Q: A cysteine sits among leucines and charged side chains on a mostly helical face of the target, a PIN domain-containing protein from Cyanophyceae. The binder is a 71-residue minibinder.

Target sequence: MILYKSVGNRRQTLIYLDTHIVVWLYAGLTAKLSDCAKHLINENKLYISPIVRLGLQYLYEIGRITEKSDDIVLELVSCLDLKVCKKDFNLIINQSVIK

Starting binder: MSRRERRAYKAAMERFRPELIEAIASGRGTERLLERIERRLRREYGVDEFDARYFARRADYHNARRLRAAQ

Predicted starting complex, target first:
Amino acid sequence: MILYKSVGNRRQTLIYLDTHIVVWLYAGLTAKLSDCAKHLINENKLYISPIVRLGLQYLYEIGRITEKSDDIVLELVSCLDLKVCKKDFNLIINQSVIK
Amino acid sequence: MSRRERRAYKAAMERFRPELIEAIASGRGTERLLERIERRLRREYGVDEFDARYFARRADYHNARRLRAAQ
Repeated sequence: MILYKSVGNRRQTLIYLDTHIVVWLYAGLTAKLSDCAKHLINENKLYISPIVRLGLQYLYEIGRITEKSDDIVLELVSCLDLKVCKKDFNLIINQSVIK
Repeated sequence: MSRRERRAYKAAMERFRPELIEAIASGRGTERLLERIERRLRREYGVDEFDARYFARRADYHNARRLRAAQ
């Protein structure tokens, strides 16, 4: 769900959202988030991995969610300042085939 | 969000919706209106800080999306 403090030239907390967290936020089910999770999301830079984006698209294709991955991501960019890396998205999609 | 909090959110959005739509249509920012909505949700309806901020921005996003789709 939530991880990560970057180690390097300076200390920085990066939060990578899990697929379930993204679905809960998009569905408006914020009561499922702990107070700690809400604090971390509110105070830090937010990211999702290409694997989570692929998983969201898969859930859409099998009918478990009603919106495409890209539409969900755009909403969260607007509402939470979610950060997106375009290059990694294309690379992961080309290499990953979901059967 | 609880049922009470959801009703409070909906009531606040209805009160501010015309002003939000006008701000979007005129090209003005909505930030000041969102701050007012957040304060109302927190002070009058007891919504926590995260939910107040998140749901106000979510409503603004959906209003803007509806306006663009209507064009």

How do they meet?

A: Mainly through the binder's third helix, which lies across that cysteine, the target's Cys79. All structures and binding outcomes here come from computation, not experiment. Each step mutates the parent sequence, the best binder so far, and is compared with it.

Q: What does Arg65Thr do?

A: Predicted binding is essentially unchanged, so the parent sequence stays. Arg65, on the third helix, only grazes the target's Glu67 and Asp71, and threonine makes no lasting contact. Little seems to be at stake.

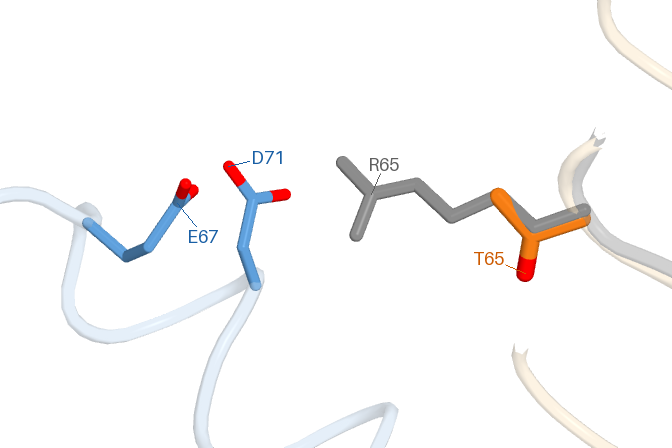
Arg65Thr beside target Glu67 and Asp71, with the old side chain gray, the new one orange and target residues blue. In every panel, a dashed line is a polar contact in that particular model; the text goes by what most predictions agree on, which may be fewer bonds.

Q: And Asp51Tyr, earlier in that helix?

A: It ranks far worse. Asp51 hydrogen-bonds to the target's Thr30 and forms a salt bridge with its Lys38. With tyrosine, the binder has no reliable placement, perhaps because the ring is too bulky for this polar spot.

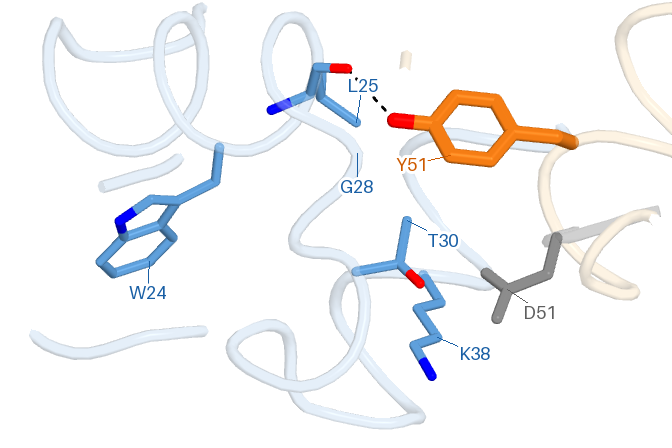
Asp51Tyr with target Leu25, Thr30 and Lys38.

Q: How does Tyr54Thr fare?

A: Predicted affinity is far lower. Tyr54 lies against the target's Leu25, Thr30, Cys79 and Leu80 and hydrogen-bonds to the Leu25 backbone. Threonine is probably too short for either role, and no convincing complex emerges.

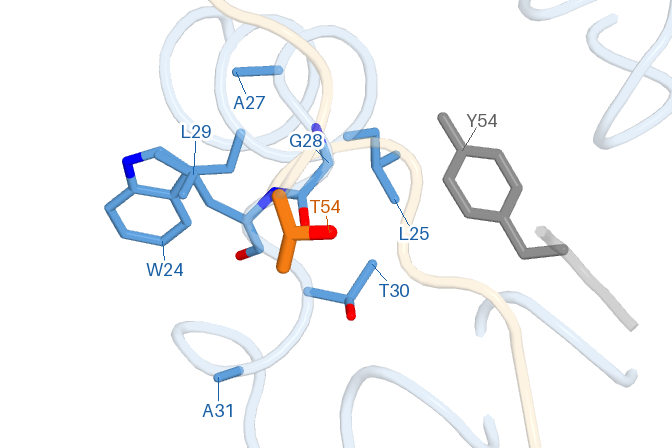
Tyr54Thr laid onto the earlier pose, near target Leu25, Gly28 and Thr30.

Q: What about His62Arg?

A: Predicted binding is improved, and this becomes the parent sequence. On the third helix, histidine's hydrogen bond to the target's Glu75 gives way to a salt bridge. Arginine is longer and dependably positive, which likely suits that carboxylate.

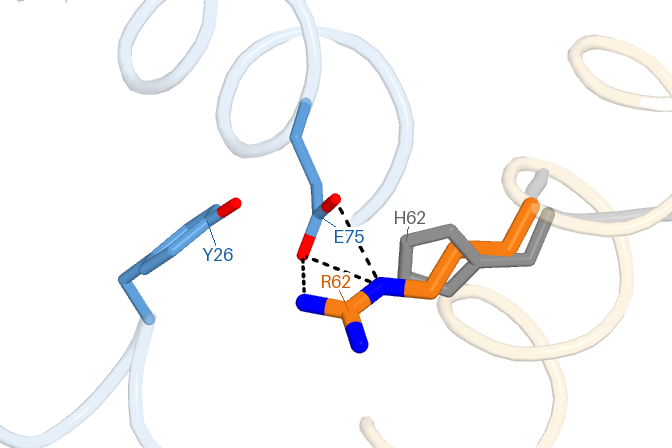
His62Arg with target Tyr26 and Glu75.

Q: What happens with Asp51Pro?

A: It comes out far behind in the prediction, with its docking uncertain. Proline cannot reproduce aspartate's bonds to the target's Thr30 and Lys38, and it may also distort the helix.

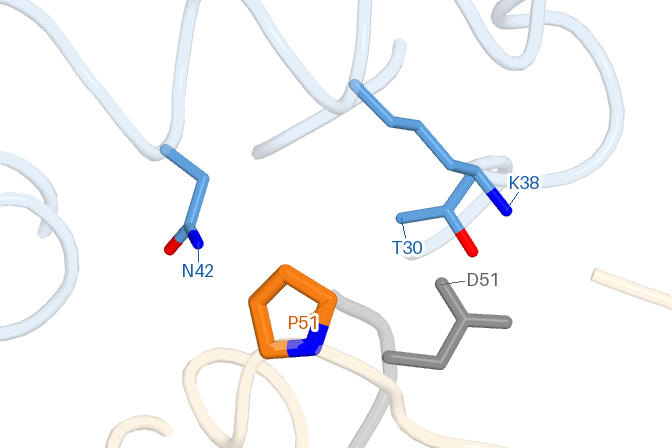
Asp51Pro laid onto the earlier pose, with target Thr30, Lys38 and Asn42.

Q: And Asp51Leu?

A: This is expected to be a much weaker binder, and it finds no settled position. Leucine has roughly aspartate's shape, but no polar group for the target's Thr30 or Lys38. Polarity therefore seems to matter here, alongside size.

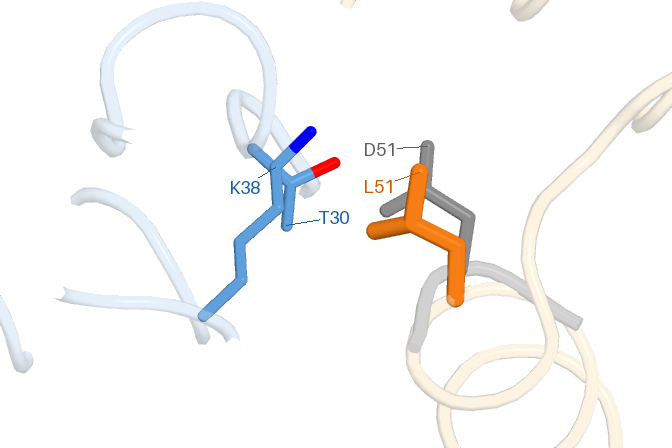
Asp51Leu with target Thr30 and Lys38.

Q: How does Arg57Thr compare?

A: It ranks worse and is dropped. Both side chains touch the target's Cys79 from the third helix, but their neighbors shift. Binder Phe50 loses target Leu80 and binder Arg58 loses Cys79, while binder Tyr61 gains Cys79 and binder Arg62 bonds to the target's Tyr26 backbone. These trades don't clearly explain the decline.

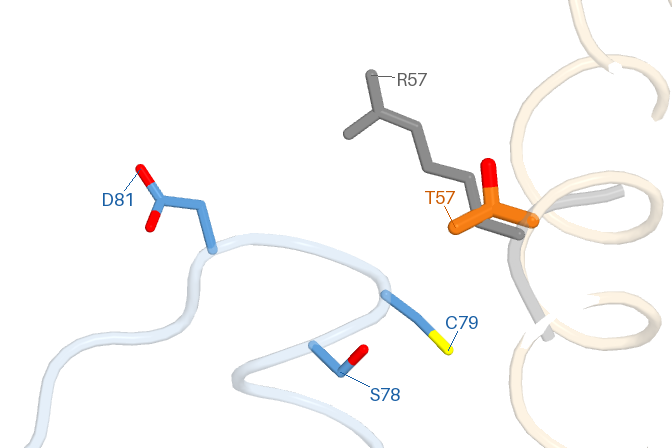
Arg57Thr with target Ser78, Cys79 and Asp81.

Q: What does Phe50Ser do?

A: Predicted binding is sharply reduced. In the starting complex, this third-helix ring nestles among the target's Leu25, Thr30, Leu33, Lys38, Ile41 and Leu80. Small, polar serine would leave that largely oily hollow empty, which may be why no dependable arrangement appears.

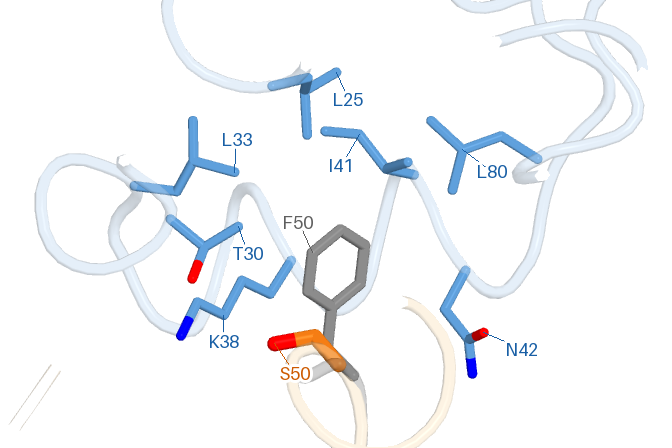
Phe50Ser laid onto the earlier pose, among target Leu25, Leu33, Ile41 and Leu80.

Q: What about Arg58Lys, midway along the helix?

A: It comes out ahead in the prediction and is carried forward. Like arginine, lysine hydrogen-bonds to the target's Tyr26 backbone, pairs with Glu75 and rests against Cys79. Elsewhere, binder Met1 and Glu5 gain target Leu29 and Ala31, respectively, although binder Phe55 leaves target Gly28 and binder Asp48 nears the like-charged target Asp35. The slimmer lysine may let the binder seat differently, but its own contacts don't explain the gain.

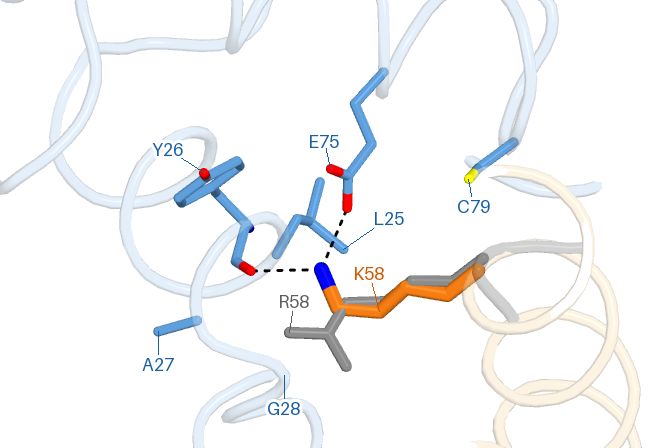
Arg58Lys with target Tyr26, Glu75 and Cys79.

Q: How does Arg65Leu fare?

A: Predicted affinity is lower. Arg65 now brushes the target's Tyr26, Glu67 and Glu75, whereas leucine holds on to nothing. Binder Met1 and Glu5 lose their new contacts, and binder Tyr61 loses target Leu74. Binder Tyr54 and Phe55 gain target Leu76 and Gly28, respectively, but the parent sequence stays.

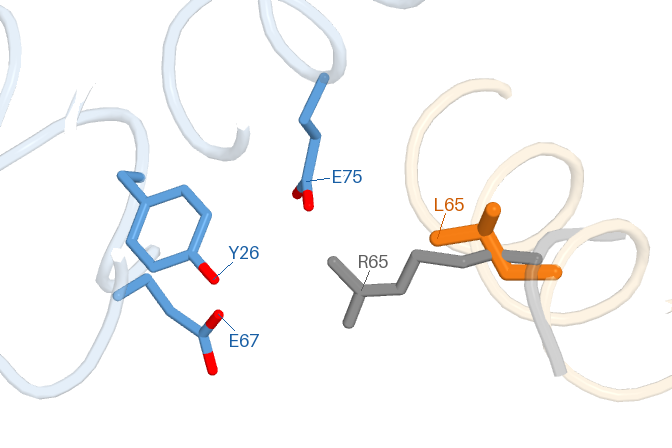
Arg65Leu with target Tyr26, Glu67 and Glu75.

Q: And Arg65Glu?

A: It also ranks worse and is set aside. Glutamate finds no stable partner, and the Met1 and Glu5 contacts again disappear. Repulsion from the target's glutamates is possible, but would not account for leucine. Since threonine was tolerated in an earlier parent sequence, the cost may lie in how the whole binder now sits.

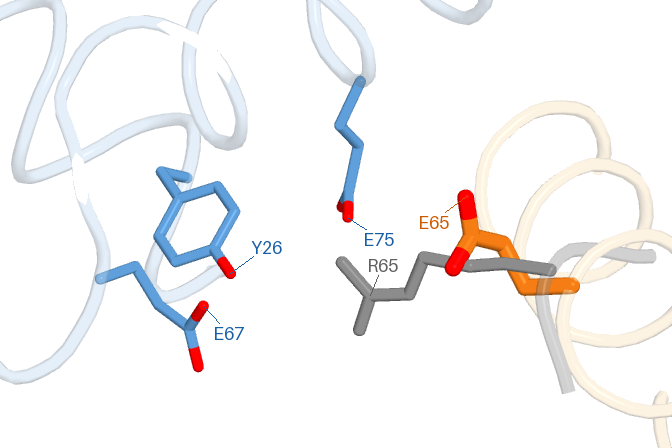
Arg65Glu with target Tyr26, Glu67 and Glu75.

Q: What happens with Tyr61Leu?

A: Predicted binding is greatly reduced. From the third helix, Tyr61 covers the target's Leu74, Glu75 and Ser78. Leucine is hydrophobic but lacks a broad, flat face, a possible reason the binder's placement becomes uncertain.

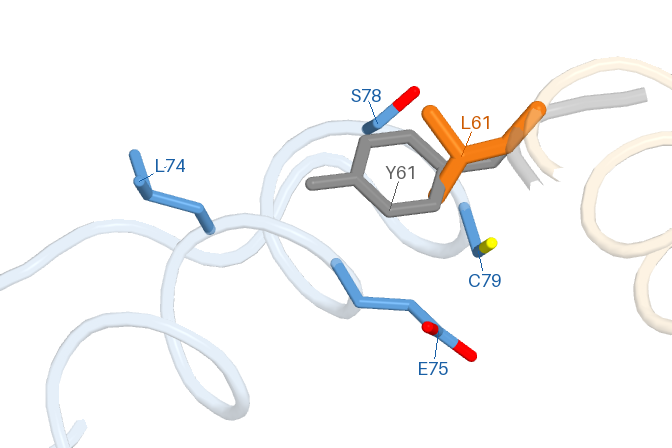
Tyr61Leu with target Leu74, Glu75, Ser78 and Cys79.

Q: And Tyr61Lys?

A: It falls far behind in the prediction, again without a trustworthy complex. Lysine could in principle pair with the target's Glu75, but a flexible, charged chain apparently cannot replace the ring.

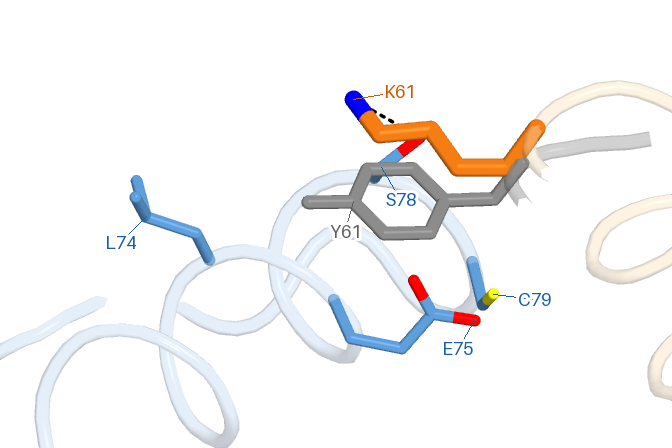
Tyr61Lys with target Leu74, Glu75, Ser78 and Cys79.

Q: What does Met1Val do, at the binder's amino terminus?

A: It ranks far worse. Methionine leans on the target's Leu29, whereas valine makes a backbone-to-backbone hydrogen bond with Gly28, and binder Glu5 loses target Ala31. The shorter side chain may reposition this end, though these changes hardly explain so large a drop.

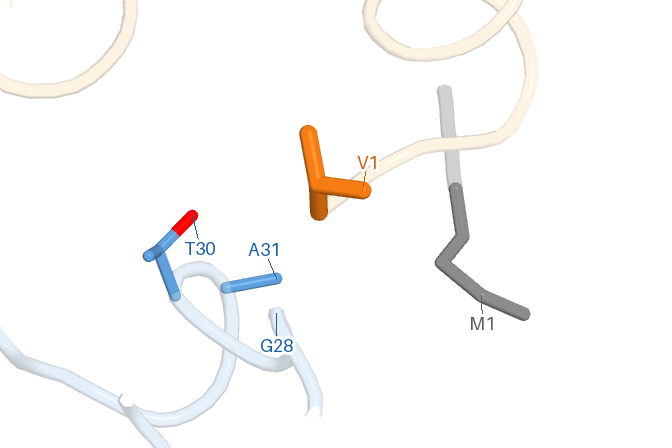
Met1Val with the old binder laid onto the new pose, near target Gly28, Thr30 and Ala31.

Q: How about Arg62Pro?

A: It is expected to be a far weaker binder, with no clear docking. Arg62 lies along the target's Glu75 and forms a salt bridge with it. Proline removes the charge and lacks the backbone NH that a helix needs, so both contact and fold may suffer.

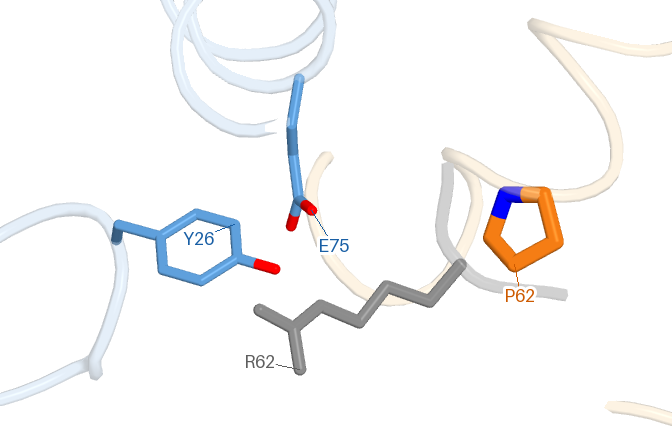
Arg62Pro with target Tyr26 and Glu75.

Q: How does Tyr54Trp compare?

A: Predicted affinity is much lower, and the pose is unreliable. Tryptophan is aromatic but larger, and lacks the hydroxyl that can reach the target's Leu25 backbone. Together with the threonine result, this suggests that the space between target Leu25, Cys79 and Leu80 fits tyrosine closely.

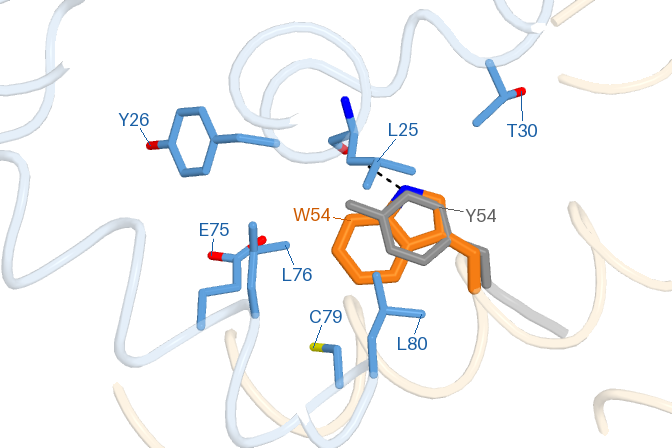
Tyr54Trp with target Leu25, Thr30, Cys79 and Leu80.

Q: What about Asp51Ser?

A: Predicted binding is improved, making this the parent sequence. Serine keeps the hydrogen bond to the target's Thr30 and gives up the Lys38 salt bridge. Binder Asp48 now lies against Lys38, clear of target Asp35. Binder Phe50 trades target Leu33 for Asn42, binder Tyr54 gains target Leu76, and binder Tyr61 loses target Leu74. Given tyrosine, proline and leucine, the requirement seems to be a small hydrogen-bonding side chain, with charge optional.

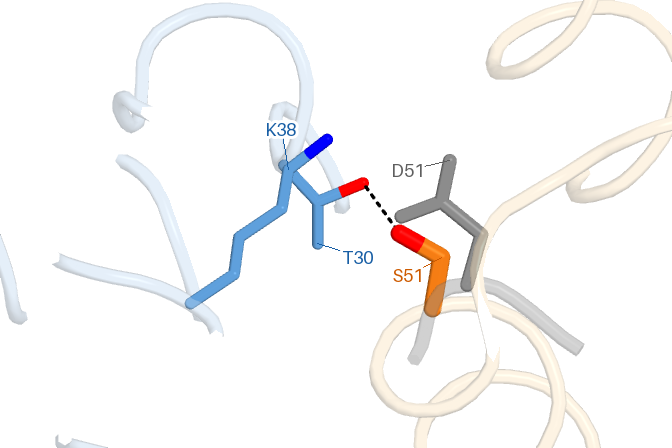
Asp51Ser with target Thr30 and Lys38.

Q: And Tyr61Phe?

A: It ranks about the same, so tyrosine stays. Phenylalanine keeps contact with the target's Glu75, Ser78 and Cys79 and adds Leu74, while binder Arg62 loses a hydrogen bond to target Tyr26. The ring appears to matter more than its hydroxyl.

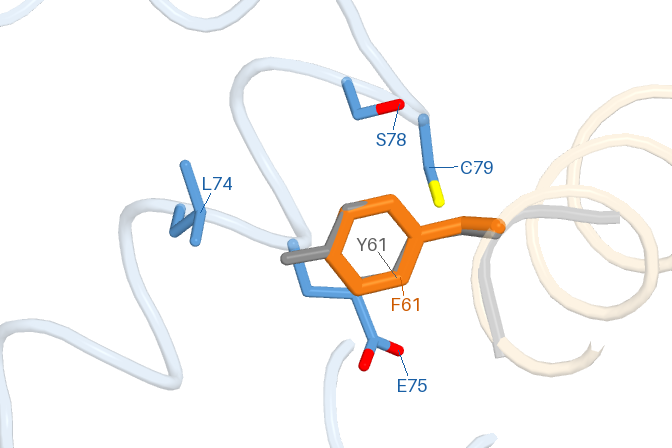
Tyr61Phe with target Leu74, Glu75, Ser78 and Cys79.

Q: Which design is best overall?

A: Asp51Ser + Arg58Lys + His62Arg, which is expected to be a far stronger binder than the start and has a confidently predicted interface.

Final binder: MSRRERRAYKAAMERFRPELIEAIASGRGTERLLERIERRLRREYGVDEFSARYFARKADYRNARRLRAAQ

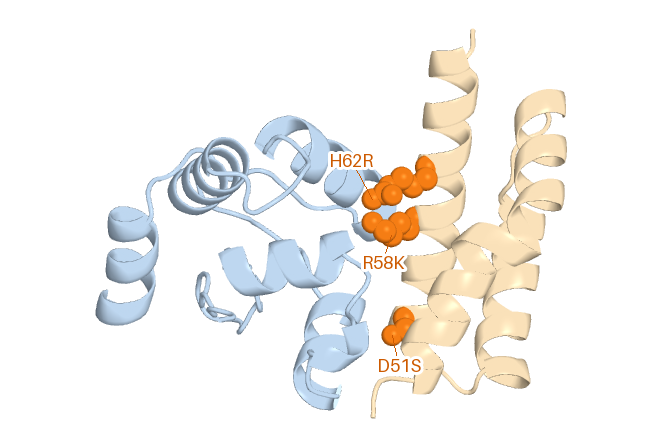
The final complex, with the target pale blue, the binder pale orange and side chains that differ from the start as orange spheres.

Q: What does this target want from a binder?

A: The predictions favor a helix presenting aromatic rings: Phe50 in the hollow by the target's Leu25, Ile41 and Leu80, Tyr54 reaching the Leu25 backbone, and tyrosine or phenylalanine at binder position 61 over target Glu75, Ser78 and Cys79.

Around the rings, they favor the binder's Lys58 and Arg62 flanking the target's acidic Glu75, and a small, polar Ser51 facing target Thr30. Binder Arg57, which finally pairs with target Asp81, is worth keeping, as are the peripheral Met1 and Arg65.

They disfavor proline at binder positions 51 and 62, bulky or oily side chains at 51, non-aromatic replacements for those rings, and tryptophan at 54.